# Mutating a minibinder against a bacterial SMI1/KNR4 family protein

The target, a bacterial SMI1/KNR4 family protein: MSNQMNFELPKLYDKFLSELGETGEFVIEDSGIVLYSKEDLVERNTTYEIEEWEPDFFMIGQEGDLAFFLKKNCDDTVYMNDLGALGSVEMNPVASDIYEFIQRAGEDFDGMRKMDIII

The starting minibinder, 70 residues long: MSEEEIRRWEEELEFYKEFVDRVVKDKESKAYRGFMNFVGLVERHIAKGRSAREVLRVIARFIKRRILGQ

Here is the predicted structure of the unmutated complex.
Amino acid sequence: MSNQMNFELPKLYDKFLSELGETGEFVIEDSGIVLYSKEDLVERNTTYEIEEWEPDFFMIGQEGDLAFFLKKNCDDTVYMNDLGALGSVEMNPVASDIYEFIQRAGEDFDGMRKMDIII
Amino acid sequence: MSEEEIRRWEEELEFYKEFVDRVVKDKESKAYRGFMNFVGLVERHIAKGRSAREVLRVIARFIKRRILGQ
């Protein structure tokens, strides 16, 4: 299946998606975070208008209003932001790659959430 | 998408707008601006003939967490 995002995926994220397969989402245990399958990426990014508000990033998952991103054509750093703050609040780096992100979110999502300061 | 679904989404959105206007006194706050961004997103989905259901669920979560502090 070709990448339909028109940019190269970060190396470890691309590996993660190939392990997950084309369908089925990944739910990070104890957090409620859903990481999108490859087939859903374009639709989810369209739904939230990411290209309009954060053209250098793409959305890879969410928990409610809280969203997670990778920077296009860059390393595997995972970023966090509230969907209501896109374009106005700086993206918050929260992990060096998708595997570290899954581990940290599973261990301490409440601590990660407190790094989001939209109010 | 049926006319009934669109009416229900518009009614739900109006309920959220009335609620948030009542509880958020500072209309220049980041929380109010974030809420209004979601309102615009729902309205654009409806105008394009796209489902607003998922964005409305996100609004409900945003109100709970960012406006009510829960």

The binder meets the target with two helices. Helix 2 lies across target T47, Y48 and E49 and reaches L83 and G84. Helix 3 shares target Y48 and faces an acidic patch formed by E63, D65 and D82, with G64, R113 and I119 nearby.

All structures and binding outcomes here are computed, and none has been checked by experiment.

## R66L

Taken alone, the R66L mutant is predicted to bind far less tightly than the starting design. Binder R66, on helix 3, forms salt bridges with target D65, D82 and D116 and rests against I119. With leucine there, the binder cannot be placed reliably. Leucine offers a hydrophobic surface but no charge, so these aspartates probably need a positive partner.

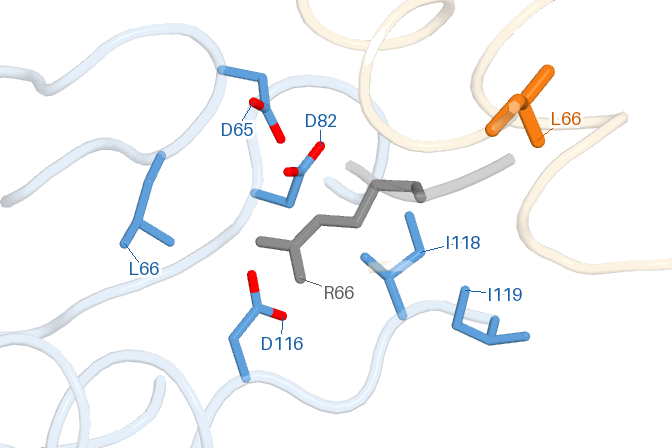
R66L overlaid on the earlier pose near target D65, D82, D116 and I119, with the old side chain gray, the new one orange and target residues blue. In every panel, a dashed line is a polar contact in that particular model; only those that persist from model to model count as bonds in the text.

## G34I

G34I leaves the binder's predicted hold on the target looser. The glycine, on helix 2, only grazes target G84. Isoleucine packs against it, but binder F62 loses its contact with target D82. The added bulk may shift the binder enough to cost more than it gains.

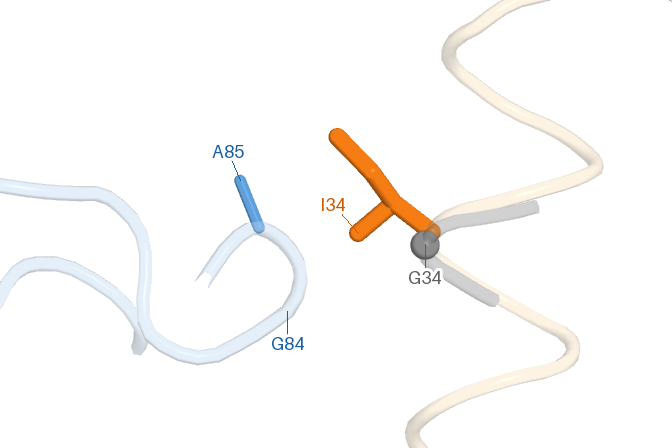
G34I beside target G84 and A85.

## L41K

The L41K mutant shows greatly reduced binding in the prediction. Binder L41, on helix 2, sits against target Y48 and E49, and the lysine version finds no convincing way to dock. Although a positive charge near E49 looks attractive, nonpolar packing against the tyrosine seems to matter more.

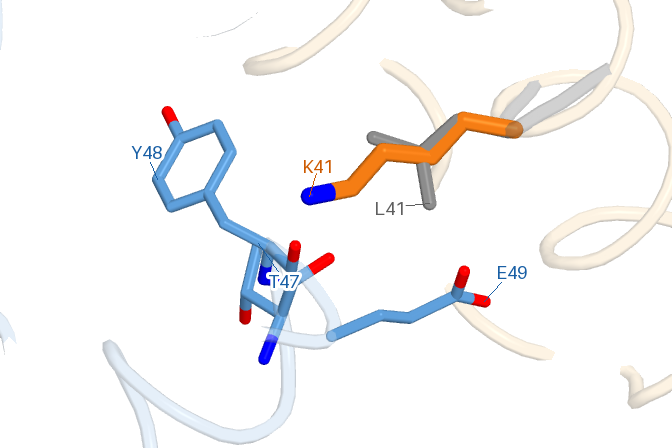
L41K overlaid on the earlier pose, with target T47, Y48 and E49.

## N37Q

The N37Q mutant's computed affinity is far lower than the starting design's. Binder N37, on helix 2, hydrogen-bonds to the backbone of target G84. Glutamine carries the same amide one methylene farther out, yet gives no dependable complex. A backbone partner has little freedom to adjust, which may make length critical.

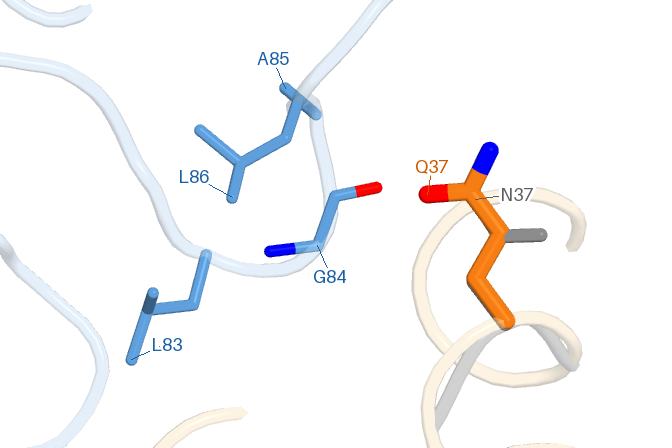
N37Q overlaid on the earlier pose, with target L83, G84, A85 and L86.

## F38Y

The predicted consequence of F38Y is severely weakened binding. Binder F38, on helix 2, lies against target L83 and G84, and with tyrosine the binder's placement becomes uncertain. There may be neither room nor a hydrogen-bond partner for the added hydroxyl.

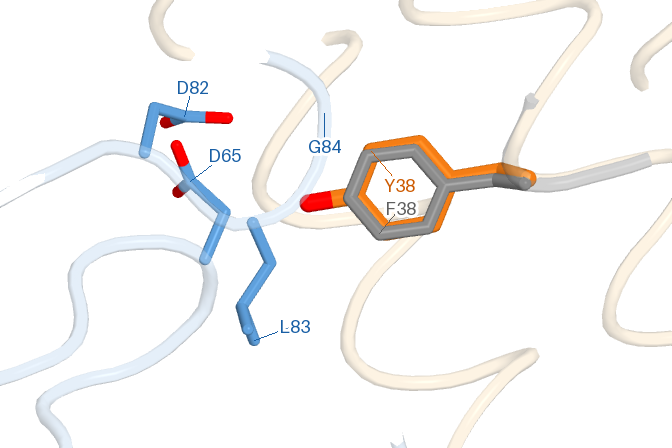
F38Y overlaid on the earlier pose, with target D65, D82, L83 and G84.

## L41V

On its own, L41V is expected to make binding far weaker. No trustworthy arrangement emerges once valine replaces the leucine against target Y48 and E49. Valine is hydrophobic too, but it is shorter and less comfortable in a helix, so reach and shape probably count as well.

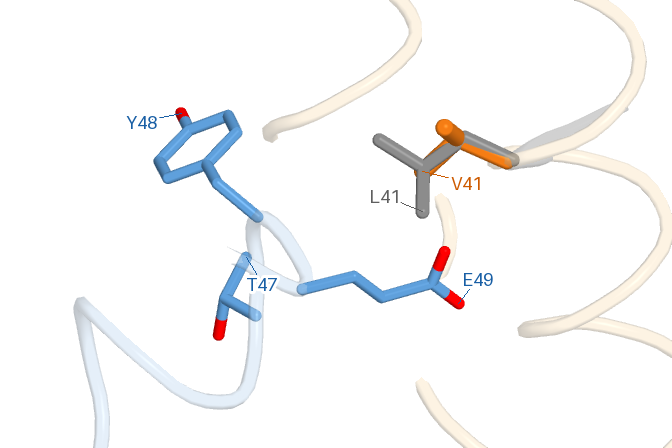
L41V overlaid on the earlier pose, with target T47, Y48 and E49.

## F38W

F38W leaves the modelled grip much looser. Where phenylalanine fits against target L83 and G84, tryptophan yields no well-defined complex. Together with the tyrosine result, this suggests that the space cannot take a larger side chain.

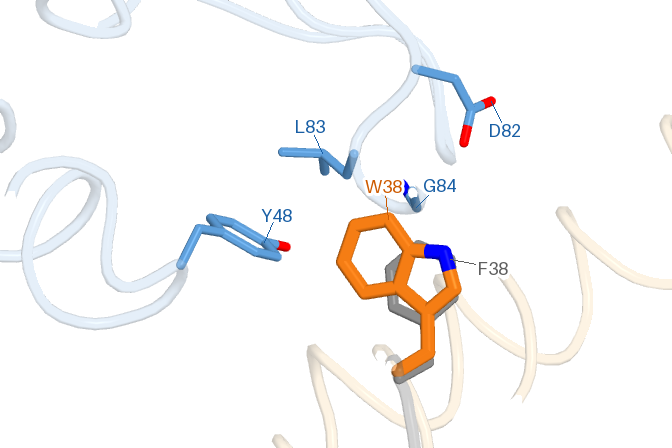
F38W overlaid on the earlier pose, with target Y48, D82, L83 and G84.

## R65Y

The R65Y mutant shows a steep fall in predicted binding. Binder R65, on helix 3, makes salt bridges to target E63 and D65 while lying against the like-charged target R113. Tyrosine would remove that repulsion, but the mutant has no reliable docking position. The salt bridges apparently outweigh the awkward neighbor.

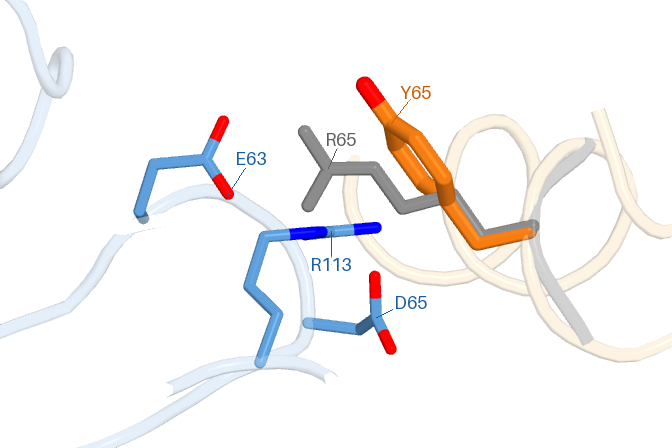
R65Y overlaid on the earlier pose, with target E63, D65 and R113.

## R61S

The R61S mutant's computed affinity is higher than the starting design's. Binder R61, on helix 3, pairs with target E63 and touches G64. Serine gives up the salt bridge, keeps the G64 contact and settles against D65, hydrogen-bonding to both its backbone and its side chain. A small hydroxyl seems to suit this loop better than a long, flexible cation. R61S becomes the best design so far, and the next mutants carry it.

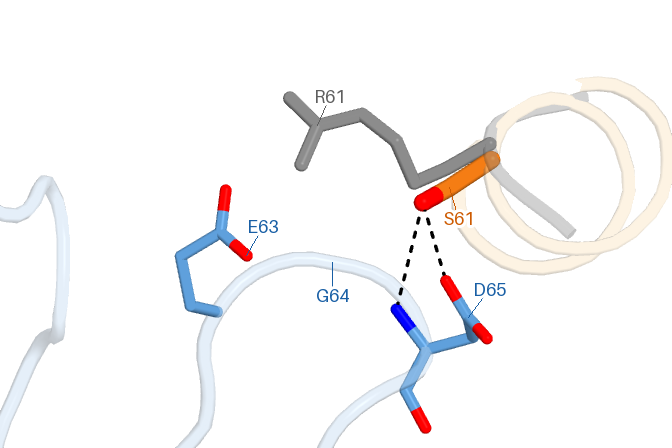
R61S beside target E63, G64 and D65.

## S61D

The expected consequence of S61D is much weaker binding than in the best design so far. Aspartate still touches target G64 but loses serine's packing and hydrogen bonds with D65. Binder F62 also comes off target D82, and binder R66 ends up near the positive target R113. A carboxylate cannot donate hydrogen bonds as serine does, and D65 probably repels it.

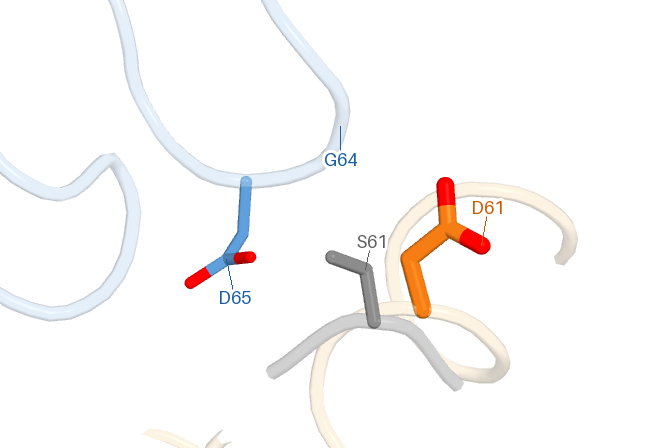
S61D beside target G64 and D65.

## L41N

Added to R61S, L41N is predicted to bind far less tightly. Asparagine keeps the contact with target E49 and hydrogen-bonds to the T47 backbone, but no longer packs against Y48. Elsewhere, binder N37 and V58 pick up target W53 and L83 respectively, while binder R66 loses its salt bridge to D65. As with lysine and valine, the likely problem is giving up leucine's fit against the tyrosine.

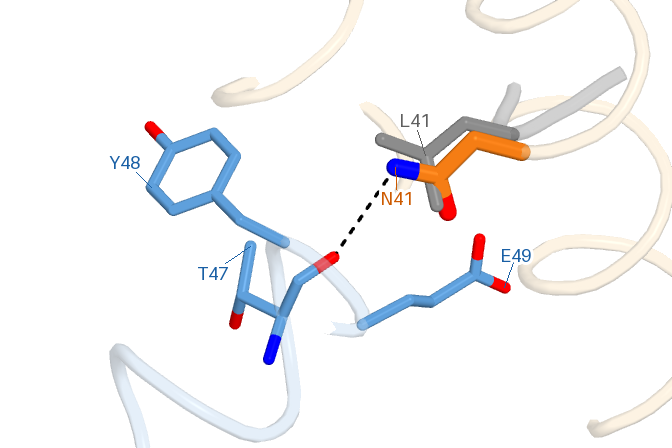
L41N beside target T47, Y48 and E49.

## R44Q

R44Q leaves the predicted hold far looser than that of the best design so far. The binder's R44, on helix 2, lies along target E49 and forms a salt bridge with it. Glutamine is polar but neutral, and gives no credible bound arrangement, so the charge pair probably matters.

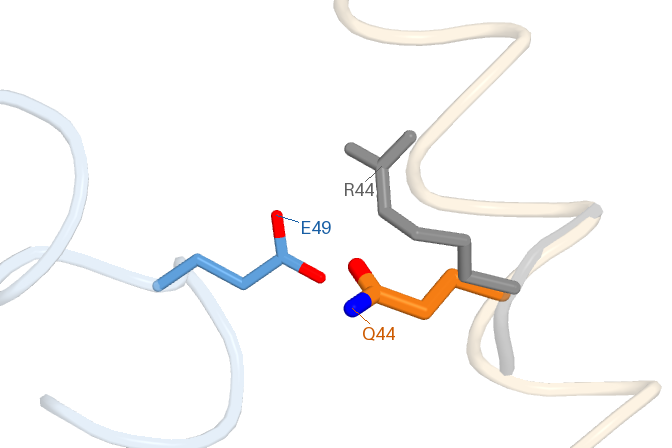
Binder R44Q overlaid on the earlier pose, with target E49.

## V58K

The V58K mutant shows sharply reduced binding in the model. Binder V58, on helix 3, nestles against target Y48 and D65, and with lysine the complex is poorly defined. Despite the nearby acid, a long, charged side chain probably cannot be accommodated in this packed spot.

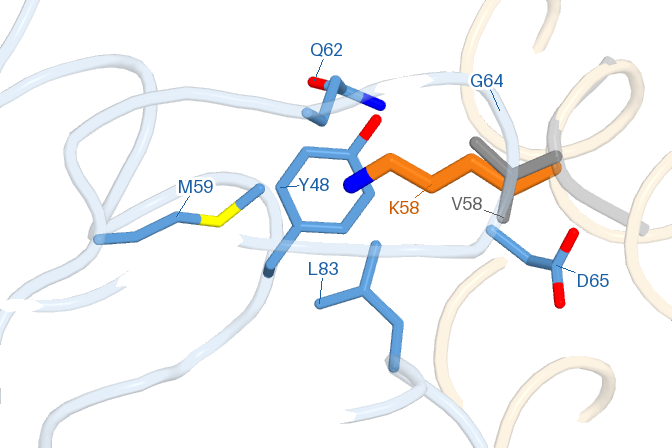
V58K overlaid on the earlier pose, with target Y48, Q62, G64, D65 and L83.

## V55Y

The V55Y mutant's computed affinity is far below that of the best design so far. Binder V55, on helix 3, only brushes target T47, yet tyrosine leaves the binder without a reliable placement. A light contact need not mean spare room, and the ring may crowd the target or the binder's own helices.

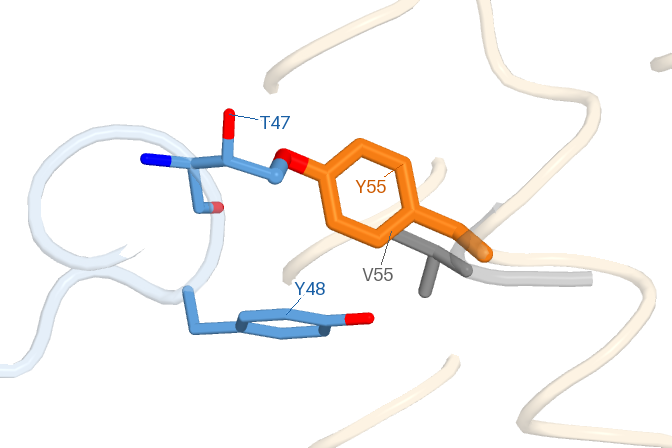
V55Y with target T47 and Y48.

## E54D

The predicted consequence of E54D is stronger binding. Binder E54, on helix 3, makes only glancing contact with the target's R44 and Y48. Aspartate forms a salt bridge with that arginine, and binder V58 gains packing against target L83. The charge is unchanged, so the shorter side chain presumably positions it better. The best design so far is now R61S+E54D.

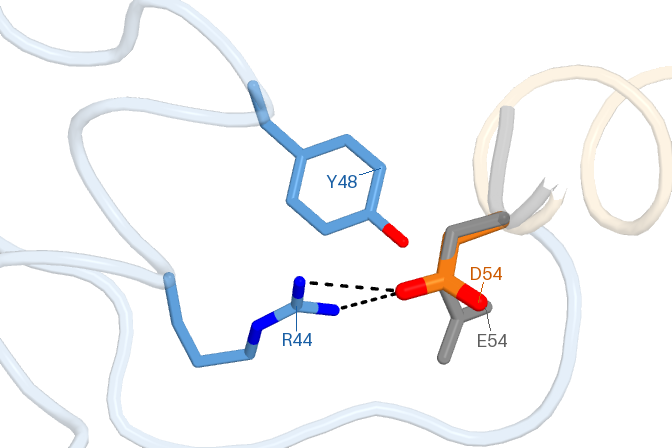
E54D beside target R44 and Y48.

## V55T

Made on R61S+E54D, the V55T mutant is expected to bind less tightly. Valine and threonine both just skim target T47 and Y48, so the local contacts do not explain the drop. Farther off, binder L41 loses its packing against Y48, which may be the cost. Binder N37 recovers its hydrogen bond to the target G84 backbone, absent in R61S+E54D, but this apparently does not compensate.

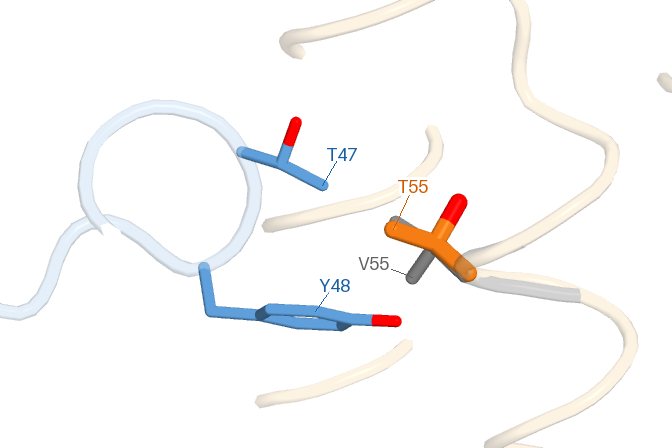
V55T beside target T47 and Y48.

## F38L

F38L leaves the predicted hold tighter than that of R61S+E54D, and it is kept. Leucine packs against target L83 and G84 as phenylalanine does, and binder N37 regains its hydrogen bond to the G84 backbone. A smaller hydrophobic side chain may let helix 2 seat better, which fits the poor results with tyrosine and tryptophan.

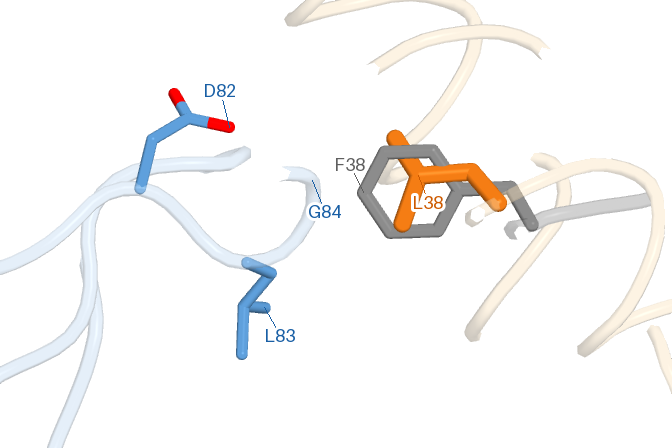
F38L beside target D82, L83 and G84.

## F38L+E54D+R61S

The best design overall is F38L+E54D+R61S. It is predicted to bind far better than the starting design, and its interface is modelled with confidence.

Its sequence: MSEEEIRRWEEELEFYKEFVDRVVKDKESKAYRGFMNLVGLVERHIAKGRSARDVLRVIASFIKRRILGQ

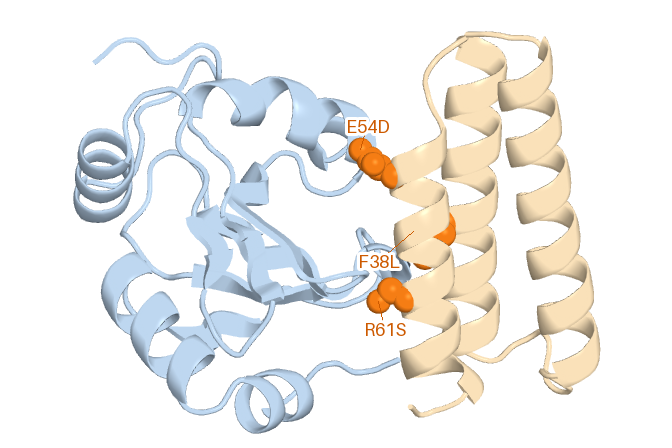
The whole F38L+E54D+R61S complex, with the target pale blue, the binder pale orange and the mutated side chains as orange spheres.

## What this target wants from a binder

On binder helix 2, the predictions favor leucine at 38 against target L83 and G84, and leucine at 41 against Y48 and E49. Around them, binder N37 and H45 hydrogen-bond to the target backbone at G84 and T47, and binder R44 pairs with target E49.

On helix 3, they favor arginines at 65 and 66 for the acidic patch, a small hydrogen-bond donor, serine, at 61 for target D65, and aspartate at 54 for the target's R44. Valine is the preferred residue of those tried at binder positions 55 and 58. Binder F62 covers target D65, D82 and I119, although neither it nor H45 is tested by mutation.

In the binder, the predictions argue against extra bulk at 34, 38 or 55, a longer amide at 37, a shorter or polar residue at 41, threonine at 55, lysine at 58 and an acid at 61. They also disfavor neutral replacements for the arginines at 44, 65 and 66. Acidic as the site is, positive charge appears to help only where the side chain also fits.